# Minibinder mutations against anaerobic ribonucleoside-triphosphate reductase-activating protein

The target is anaerobic ribonucleoside-triphosphate reductase-activating protein.

Target sequence: MRYGEIKKCDIANGEGVRVSLFVSGCTHHCKGCFNEATWDFDYGKEFTQETEEEILKALEPEYVNGLSVLGGEPFEPQNQRVLVPFLKKVKERYPGKTIWCYTGYLFDRELCKKSRARCEVTDEMLALLDVLVDGRFVEEKKNIMLLFRGSSNQRLIDVKKSLEQGSVAEWNPTIKRGID

Starting binder sequence: MSKKEAEEELEKRKELKKLIDEVIKDFFSEDSYSYSGYGNLDSLYANMYQFLKARGNLDLYREFVKKVREELQ

Computed backbone of the complex, before any changes:
């Protein structure tokens, strides 16, 4: 797996202060994608044990609320296979910190059911997440007033609650928009 | 409040100011793919407002907004 960037103080891609991992590789090819280079699985740097240690160190400060995984498509099967062992390390090291993931796949239709995104680790990857932001970016539905989303078709999913109840449970932000 | 407690609060406040600068630097770093179209100011403002409010330093929010506006021109 390769990645484009690691941000250590990201407050735009999830609730709270986050470490954000921007993976490479995407088969969605959405219209209006800002960086088509992220479609290429060979783009960026190699994700190694040293990369994992860098992220784990960056997660240590108390003001860091957790990890966000986004970029290209984290749920491409080859990315899932690399991410799952790593996300387990994050949960073991920091059980009180959250894991957010952004995906162009649909949780209930493509990740919980047979699709090109499902592989042998998909159920395990879902179980490691606290919040999933699902749905492809749709330029015609772009709305800069949405918290943690780029377009109005995207959902904030409470993954644990959704798996427990067998249906989509929305995750509700605890914050309000900052208005002066 | 004891002298020691006041010094500890001042040090925490200095670390919050440093964090504000790091957050702004990180948000405005040049990286078009890093945002997936979600690098919106409302999320930035909402997160920082609640973070500072929870830590009793909401007065630093105005400083944060001023610095963000300076970056936007």
């Amino acid at each position: 797996m390769r990645y484009g960037e690691i941000k250590k103080c990201d407050i735009a891609n999830g609730e709270g202060v986050r470490v954000s991992l921007f993976v490479s590789g995407c088969t969605h090819h959405c219209k209006g994608c800002f960086n088509e280079a992220t479609w290429d699985f060979d783009y960026g740097k190699e994700f190694t044990q040293e990369t994992e240690e860098e992220i784990l160190k960056a997660l240590e400060p108390e003001y860091v609320n957790g990890l966000s995984v986004l970029g290209g498509e984290p749920f491409e099967p080859q990315n899932q296979r690399v991410l799952v062992p790593f996300l387990k390390k994050v949960k073991e090291r920091y059980p009180g910190k959250t894991i957010w993931c952004y995906t162009g796949y649909l949780f209930d239709r493509e990740l919980c059911k047979k699709s090109r995104a499902r592989c042998e680790v998909t159920d395990e990857m879902l179980a490691l997440l606290d919040v999933l932001v699902d749905g492809r970016f749709v330029e015609e539905k772009k709305n800069i007033m949405l918290l943690f989303r780029g377009s109005s078709n995207q959902r904030l999913i409470d993954v644990k609650k959704s798996l427990e109840q067998g249906s989509v449970a929305e995750w509700n932000p605890t914050i309000k928009r900052g208005i002066d | 409040m004891s002298k020691k407690e006041a010094e500890e609060e001042l040090e925490k406040r200095k670390e919050l100011k440093k964090l504000i600068d790091e957050v702004i630097k990180d948000f405005f770093s040049e990286d078009s793919y890093s945002y997936s179209g979600y690098g919106n100011l409302d999320s930035l403002y909402a997160n920082m407002y609640q973070f500072l409010k929870a830590r009793g330093n909401l007065d630093l929010y105005r400083e944060f907004v001023k610095k963000v506006r300076e970056e936007l021109q």

All structures and binding outcomes here are computed predictions, not laboratory measurements.

## Round 1

Q: Could Y33S give the binder a tighter hold on the target?

A: No, the predicted hold stays similar, so the starting design remains the best so far. In a binder loop, Y33 hydrogen-bonds to the backbone of target G4 and rests against target E5, F22, N35 and Y43. Serine keeps only the Y43 contact, which suggests that the ring adds little despite its many neighbours.

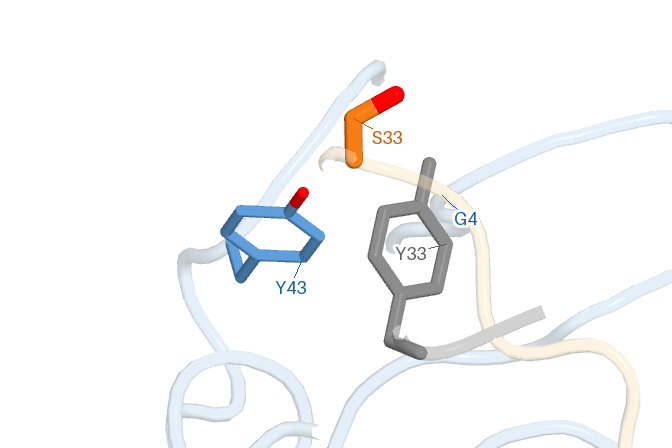
Y33S near target G4 and Y43, with the old binder overlaid on the new pose, the old side chain gray, the new one orange and target residues blue. In every panel, a dashed line is a polar contact in that particular model; the discussion ignores those that don't recur across predictions.

## Round 2

Q: Is binding to the target lower or higher after binder mutations L19T, E22N and D26F?

A: Lower, by prediction, and all three are dropped. In the binder's first helix, L19 lies against target C9 and Y63, E22 grazes target C9, and D26 forms a salt bridge with target K7. The variant cannot be placed reliably. Losing a hydrophobic contact or the charge pair could explain this, but their effects cannot be separated.

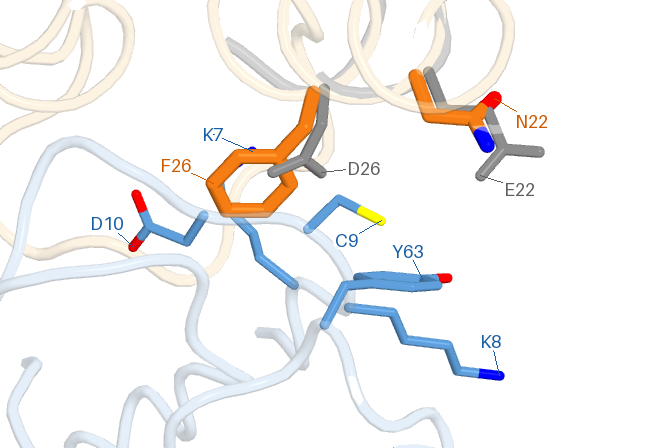
D26F and E22N overlaid on the earlier pose, near target K7, C9 and Y63.

## Round 3

Q: Is the interaction likely to be reinforced by the binder mutation L44A?

A: Yes, it is predicted to be greatly reinforced, and L44A is carried forward. Both leucine and alanine at this second-helix position touch target I11. With alanine, binder D26 gains a hydrogen bond to the backbone of target C9, and binder Y38 reaches target F137 and K142. The smaller side chain may let the binder settle more comfortably around I11.

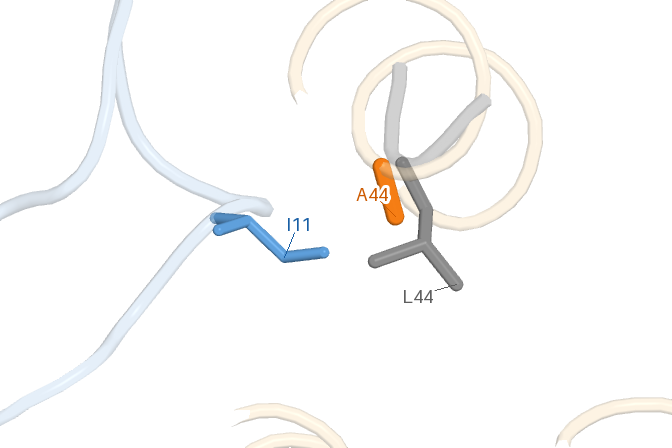
L44A beside target I11.

## Round 4

Q: Suppose the binder receives D26R, D31Y and Y61N. What happens to binding?

A: Predicted binding decreases sharply, and none is kept. Beforehand, binder D26 hydrogen-bonds with target K7 and C9, D31 in the binder loop sits near the like-charged target E5, and Y61 in the binder's third helix brushes target G178 and I179. The variant has no dependable pose. Arginine beside the positive target K7 is a plausible cause, though the other mutations may contribute.

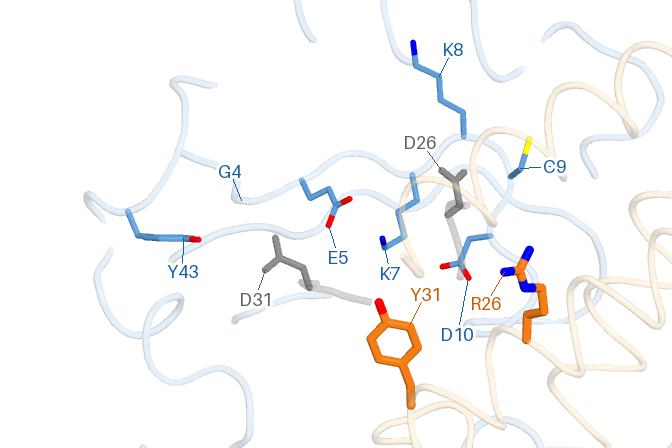
D26R and D31Y overlaid on the earlier pose, near target E5, K7 and C9.

## Round 5

Q: Could D31P, Y33S and S36G give the binder a tighter hold?

A: Yes, a tighter hold is predicted, and all three loop mutations join the best design so far. Binder P31 removes a negative charge near target E5, nestles against E5 and F22, and makes a backbone hydrogen bond to target K7. Binder Y33 has no stable contact by now, and its replacement only grazes target N13. Binder position 36 shifts its faint contacts from target A12 and N13 to F34 and G150.

The overall pose also moves. Less repulsion and a loop shaped by proline may help, but no mutation is isolated here.

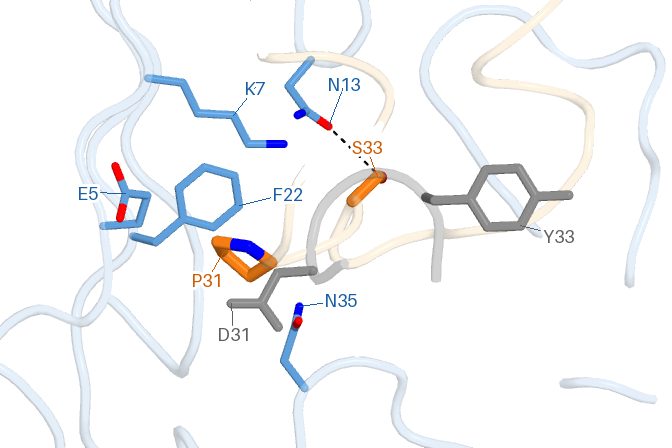
Y33S and D31P near target E5, K7, N13 and F22, with the old binder overlaid on the new pose.

## Round 6

Q: Is binding lower or higher after binder mutations A44H and M48K?

A: Far lower in the prediction, so both are discarded. Binder A44 and M48, in the second helix, both press against target I11. No trustworthy placement emerges for the variant. A bulky polar ring and a positive charge are probably poor partners for that hydrophobic side chain.

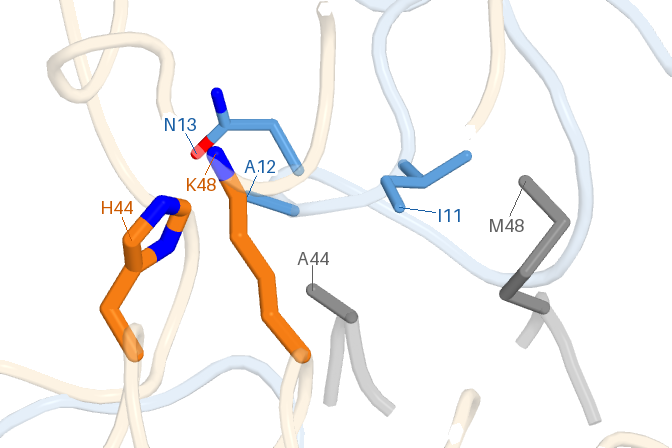
M48K and A44H overlaid on the earlier pose, near target I11, A12 and N13.

## Round 7

Q: Is the interaction likely to be reinforced by E22M and Y49F in the binder?

A: No, the predicted interaction is left much as it is, and neither is adopted. Binder position 22 touches target C9 as either glutamate or methionine. In the binder's second helix, Y49 only skims target I179, and phenylalanine finds no consistent partner, so little changes at the interface.

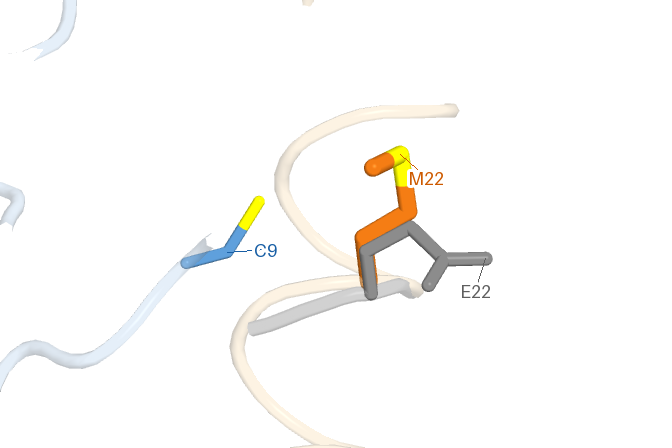
E22M beside target C9.

## Round 8

Q: What happens to binding if D26R, F27V and Y61M enter the binder?

A: Computed binding decreases steeply, and the best design so far stands. In it, binder D26 hydrogen-bonds to the backbone of target K8 and C9, binder F27 leans on target A12, and binder Y61 lightly touches target I179. The variant's position is uncertain. Arginine cannot accept hydrogen bonds as aspartate does, so D26R is again a suspect, though again not tested alone.

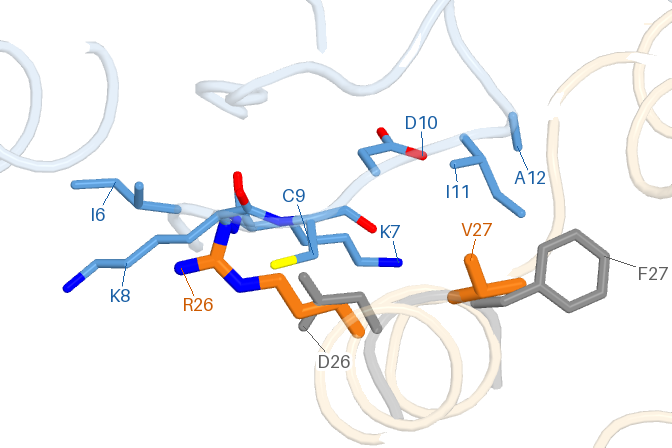
D26R and F27V overlaid on the earlier pose, near target K7, K8, C9 and A12.

## Round 9

Q: Could E22L, F27Y and A44L tighten the binder's hold?

A: No, the modelled hold is looser, and they are set aside. Binder positions 22, 27 and 44 still touch target C9, A12 and I11 respectively, so the contacts do not explain the loss. However, A44L reverses the favorable mutation of round 3, making crowding at target I11 a reasonable guess.

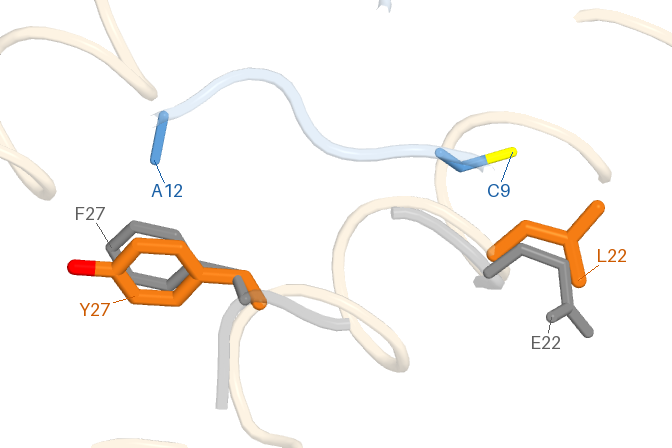
F27Y and E22L beside target C9 and A12.

## Round 10

Q: Is binding lower or higher after binder mutations Y35D, N40F and A46F?

A: Neither; predicted binding is essentially the same, and none is retained. In the binder loop, Y35 grazes target F34 and F137, while D35 rests on F34. In its second helix, position 40 goes from brushing target A12 to lying against A12, R149 and G150, and position 46 trades target I175 for L147 and F148. Together, these contacts bring no clear benefit.

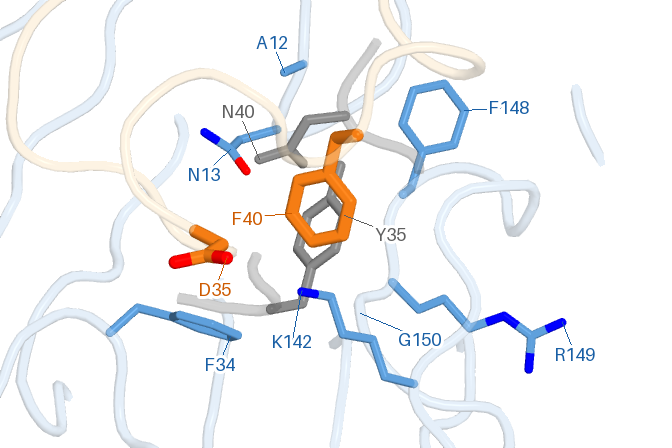
N40F and Y35D near target A12, F34, R149 and G150.

## Round 11

Q: Are D26K and S32Y in the binder likely to reinforce the interaction?

A: No, they are predicted to undermine it, and both are dropped. Binder K26 keeps the backbone hydrogen bond to target K7 and still touches C9, but loses aspartate's bonds to the backbone of target K8 and C9. Binder loop position 32 stays marginal, skimming target N35 and, as tyrosine, also F22. The lost bonds seem the likelier cause, consistent with the earlier variants that replace D26.

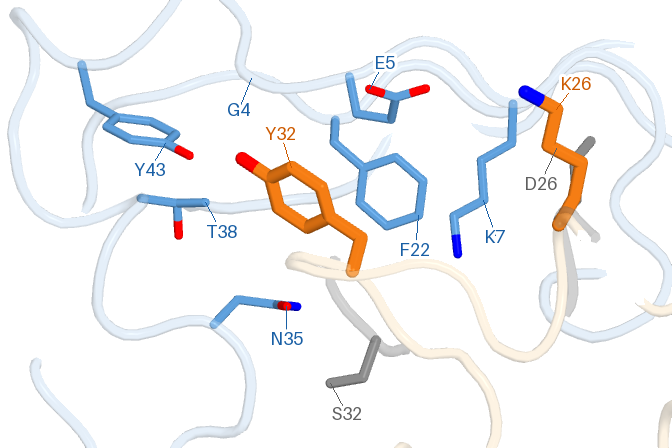
D26K and S32Y near target K7, F22 and N35.

## Round 12

Q: Suppose R55F is introduced into the binder. What happens to binding?

A: Binding is expected to decrease, so arginine stays. Binder R55, in the second helix, lightly touches target E62 and Y63. Phenylalanine makes no lasting contact, and binder V23 loses touch with target C9. A positive charge near the acidic E62 may matter more than such light contact suggests.

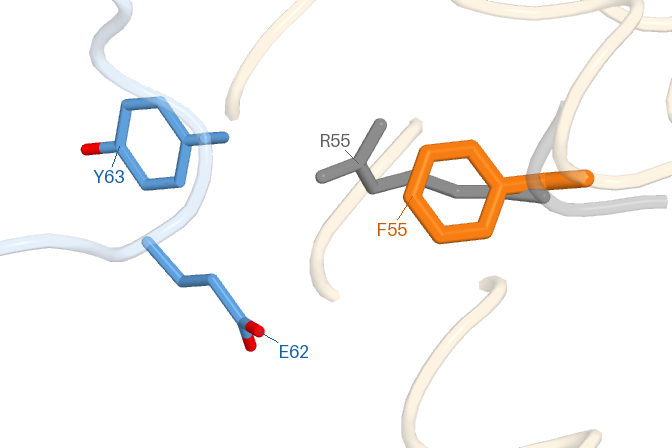
R55F near target E62 and Y63.

## Round 13

Q: Could S43V and N47R give the binder a tighter hold?

A: No, the predicted hold is much looser, and neither is kept. In the binder's second helix, S43 hydrogen-bonds to the backbone of target F148, and N47 to the backbone of target I11, G14 and G16. All these bonds disappear: valine sits against target L147 and F148, and arginine against target I175. New hydrogen bonds elsewhere apparently cannot compensate for short polar side chains that fit the target's loop backbone.

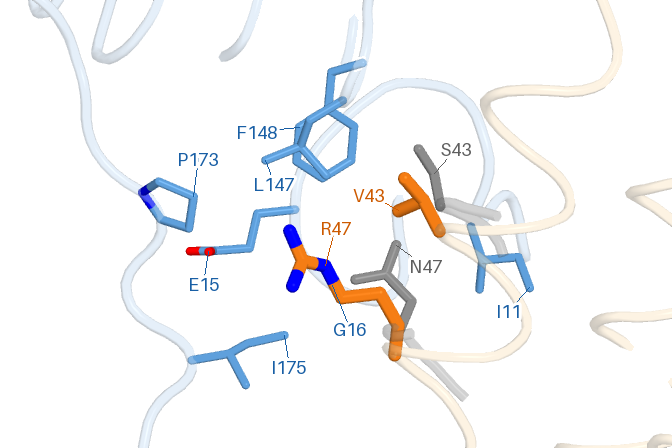
N47R and S43V near target I11, G16, F148 and I175.

## Round 14

Q: Is binding lower or higher after binder mutations V23A and F27L?

A: Higher, by prediction, and both are carried forward. In the binder's first helix, V23 touches target C9 and I11, while alanine keeps only I11. Binder F27 rests on target A12, which leucine scarcely reaches. These reduced contacts do not explain the gain, although less bulk may ease the fit around this target loop.

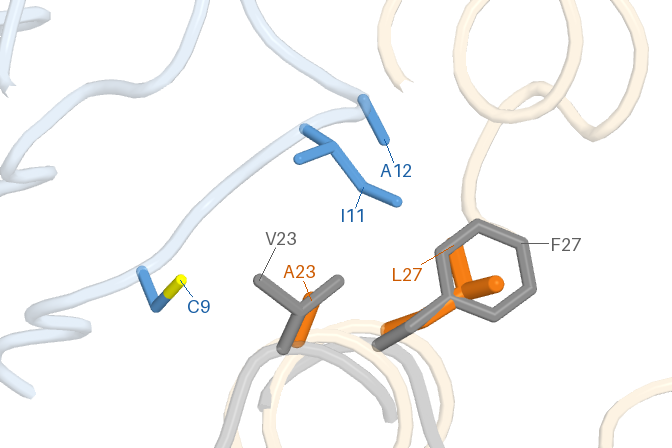
V23A and F27L beside target C9, I11 and A12.

## Round 15

Q: Is the interaction likely to be reinforced by binder mutations G37L, Y38E and Q50A?

A: Yes, it is predicted to be reinforced, and all three second-helix mutations are kept. Binder Y38 has no regular partner at this stage, whereas E38 forms a salt bridge with target K142 and touches I144. Binder L37 loses glycine's faint contact with target F34, and binder A50 touches target I175 as glutamine does. The binder loop also gains backbone hydrogen bonds to target N35, while binder N40 loses its bonds to target L146 and R149. The new charge pair is a plausible contributor, but its share is unknown.

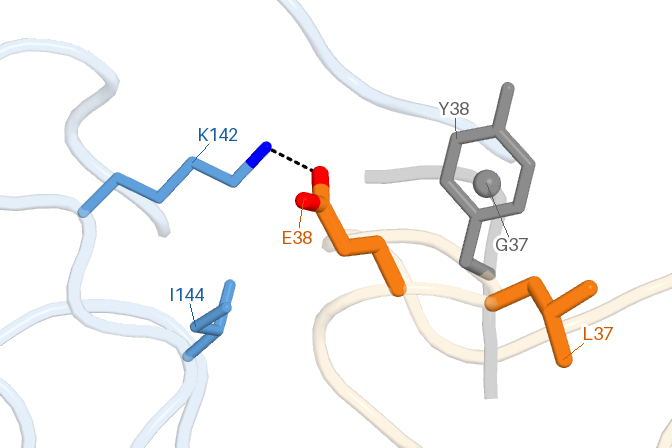
Y38E and G37L with target K142 and I144, the old binder overlaid on the new pose.

## What this target wants from a binder

The best design overall carries V23A, F27L, D31P, Y33S, S36G, G37L, Y38E, L44A and Q50A, and is predicted to bind far better than the start.

Final binder sequence: MSKKEAEEELEKRKELKKLIDEAIKDLFSEPSSSYGLEGNLDSAYANMYAFLKARGNLDLYREFVKKVREELQ

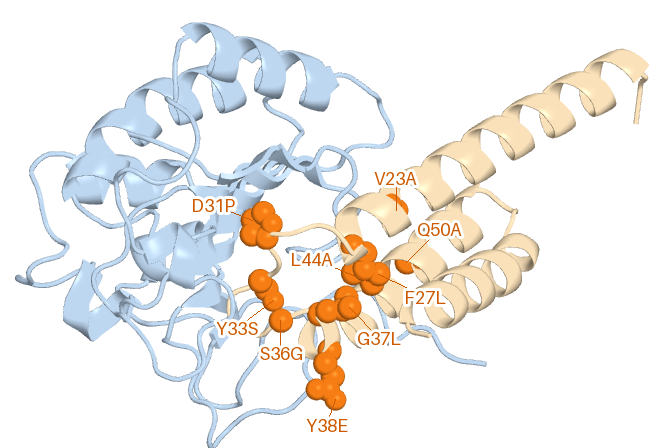
The whole final complex, with the target pale blue, the binder pale orange and side chains that differ from the start as orange spheres.

The predictions favor short polar side chains that hydrogen-bond to the target's backbone: binder D26 with target K8 and C9, binder S43 with target F148, and binder N47 with target I11, G14 and G16. Around target I11 and A12, they favor a hydrophobic surface without excess bulk. Binder A44 has the clearest support, with A23 and L27 favored as a pair and M48 retained.

Complementary charges also appear useful, with binder R55 near target E62 and binder E38 near target K142, while binder P31 offers a neutral surface to target E5 and F22. Both E38 and P31 are supported only in combinations.

The predictions argue against large residues at binder position 44, positive or aromatic ones at 26, lysine at 48, phenylalanine at 55, and losing the hydrogen bonds at 43 and 47. Of these warnings, only those at 44 and 55 draw on single mutations.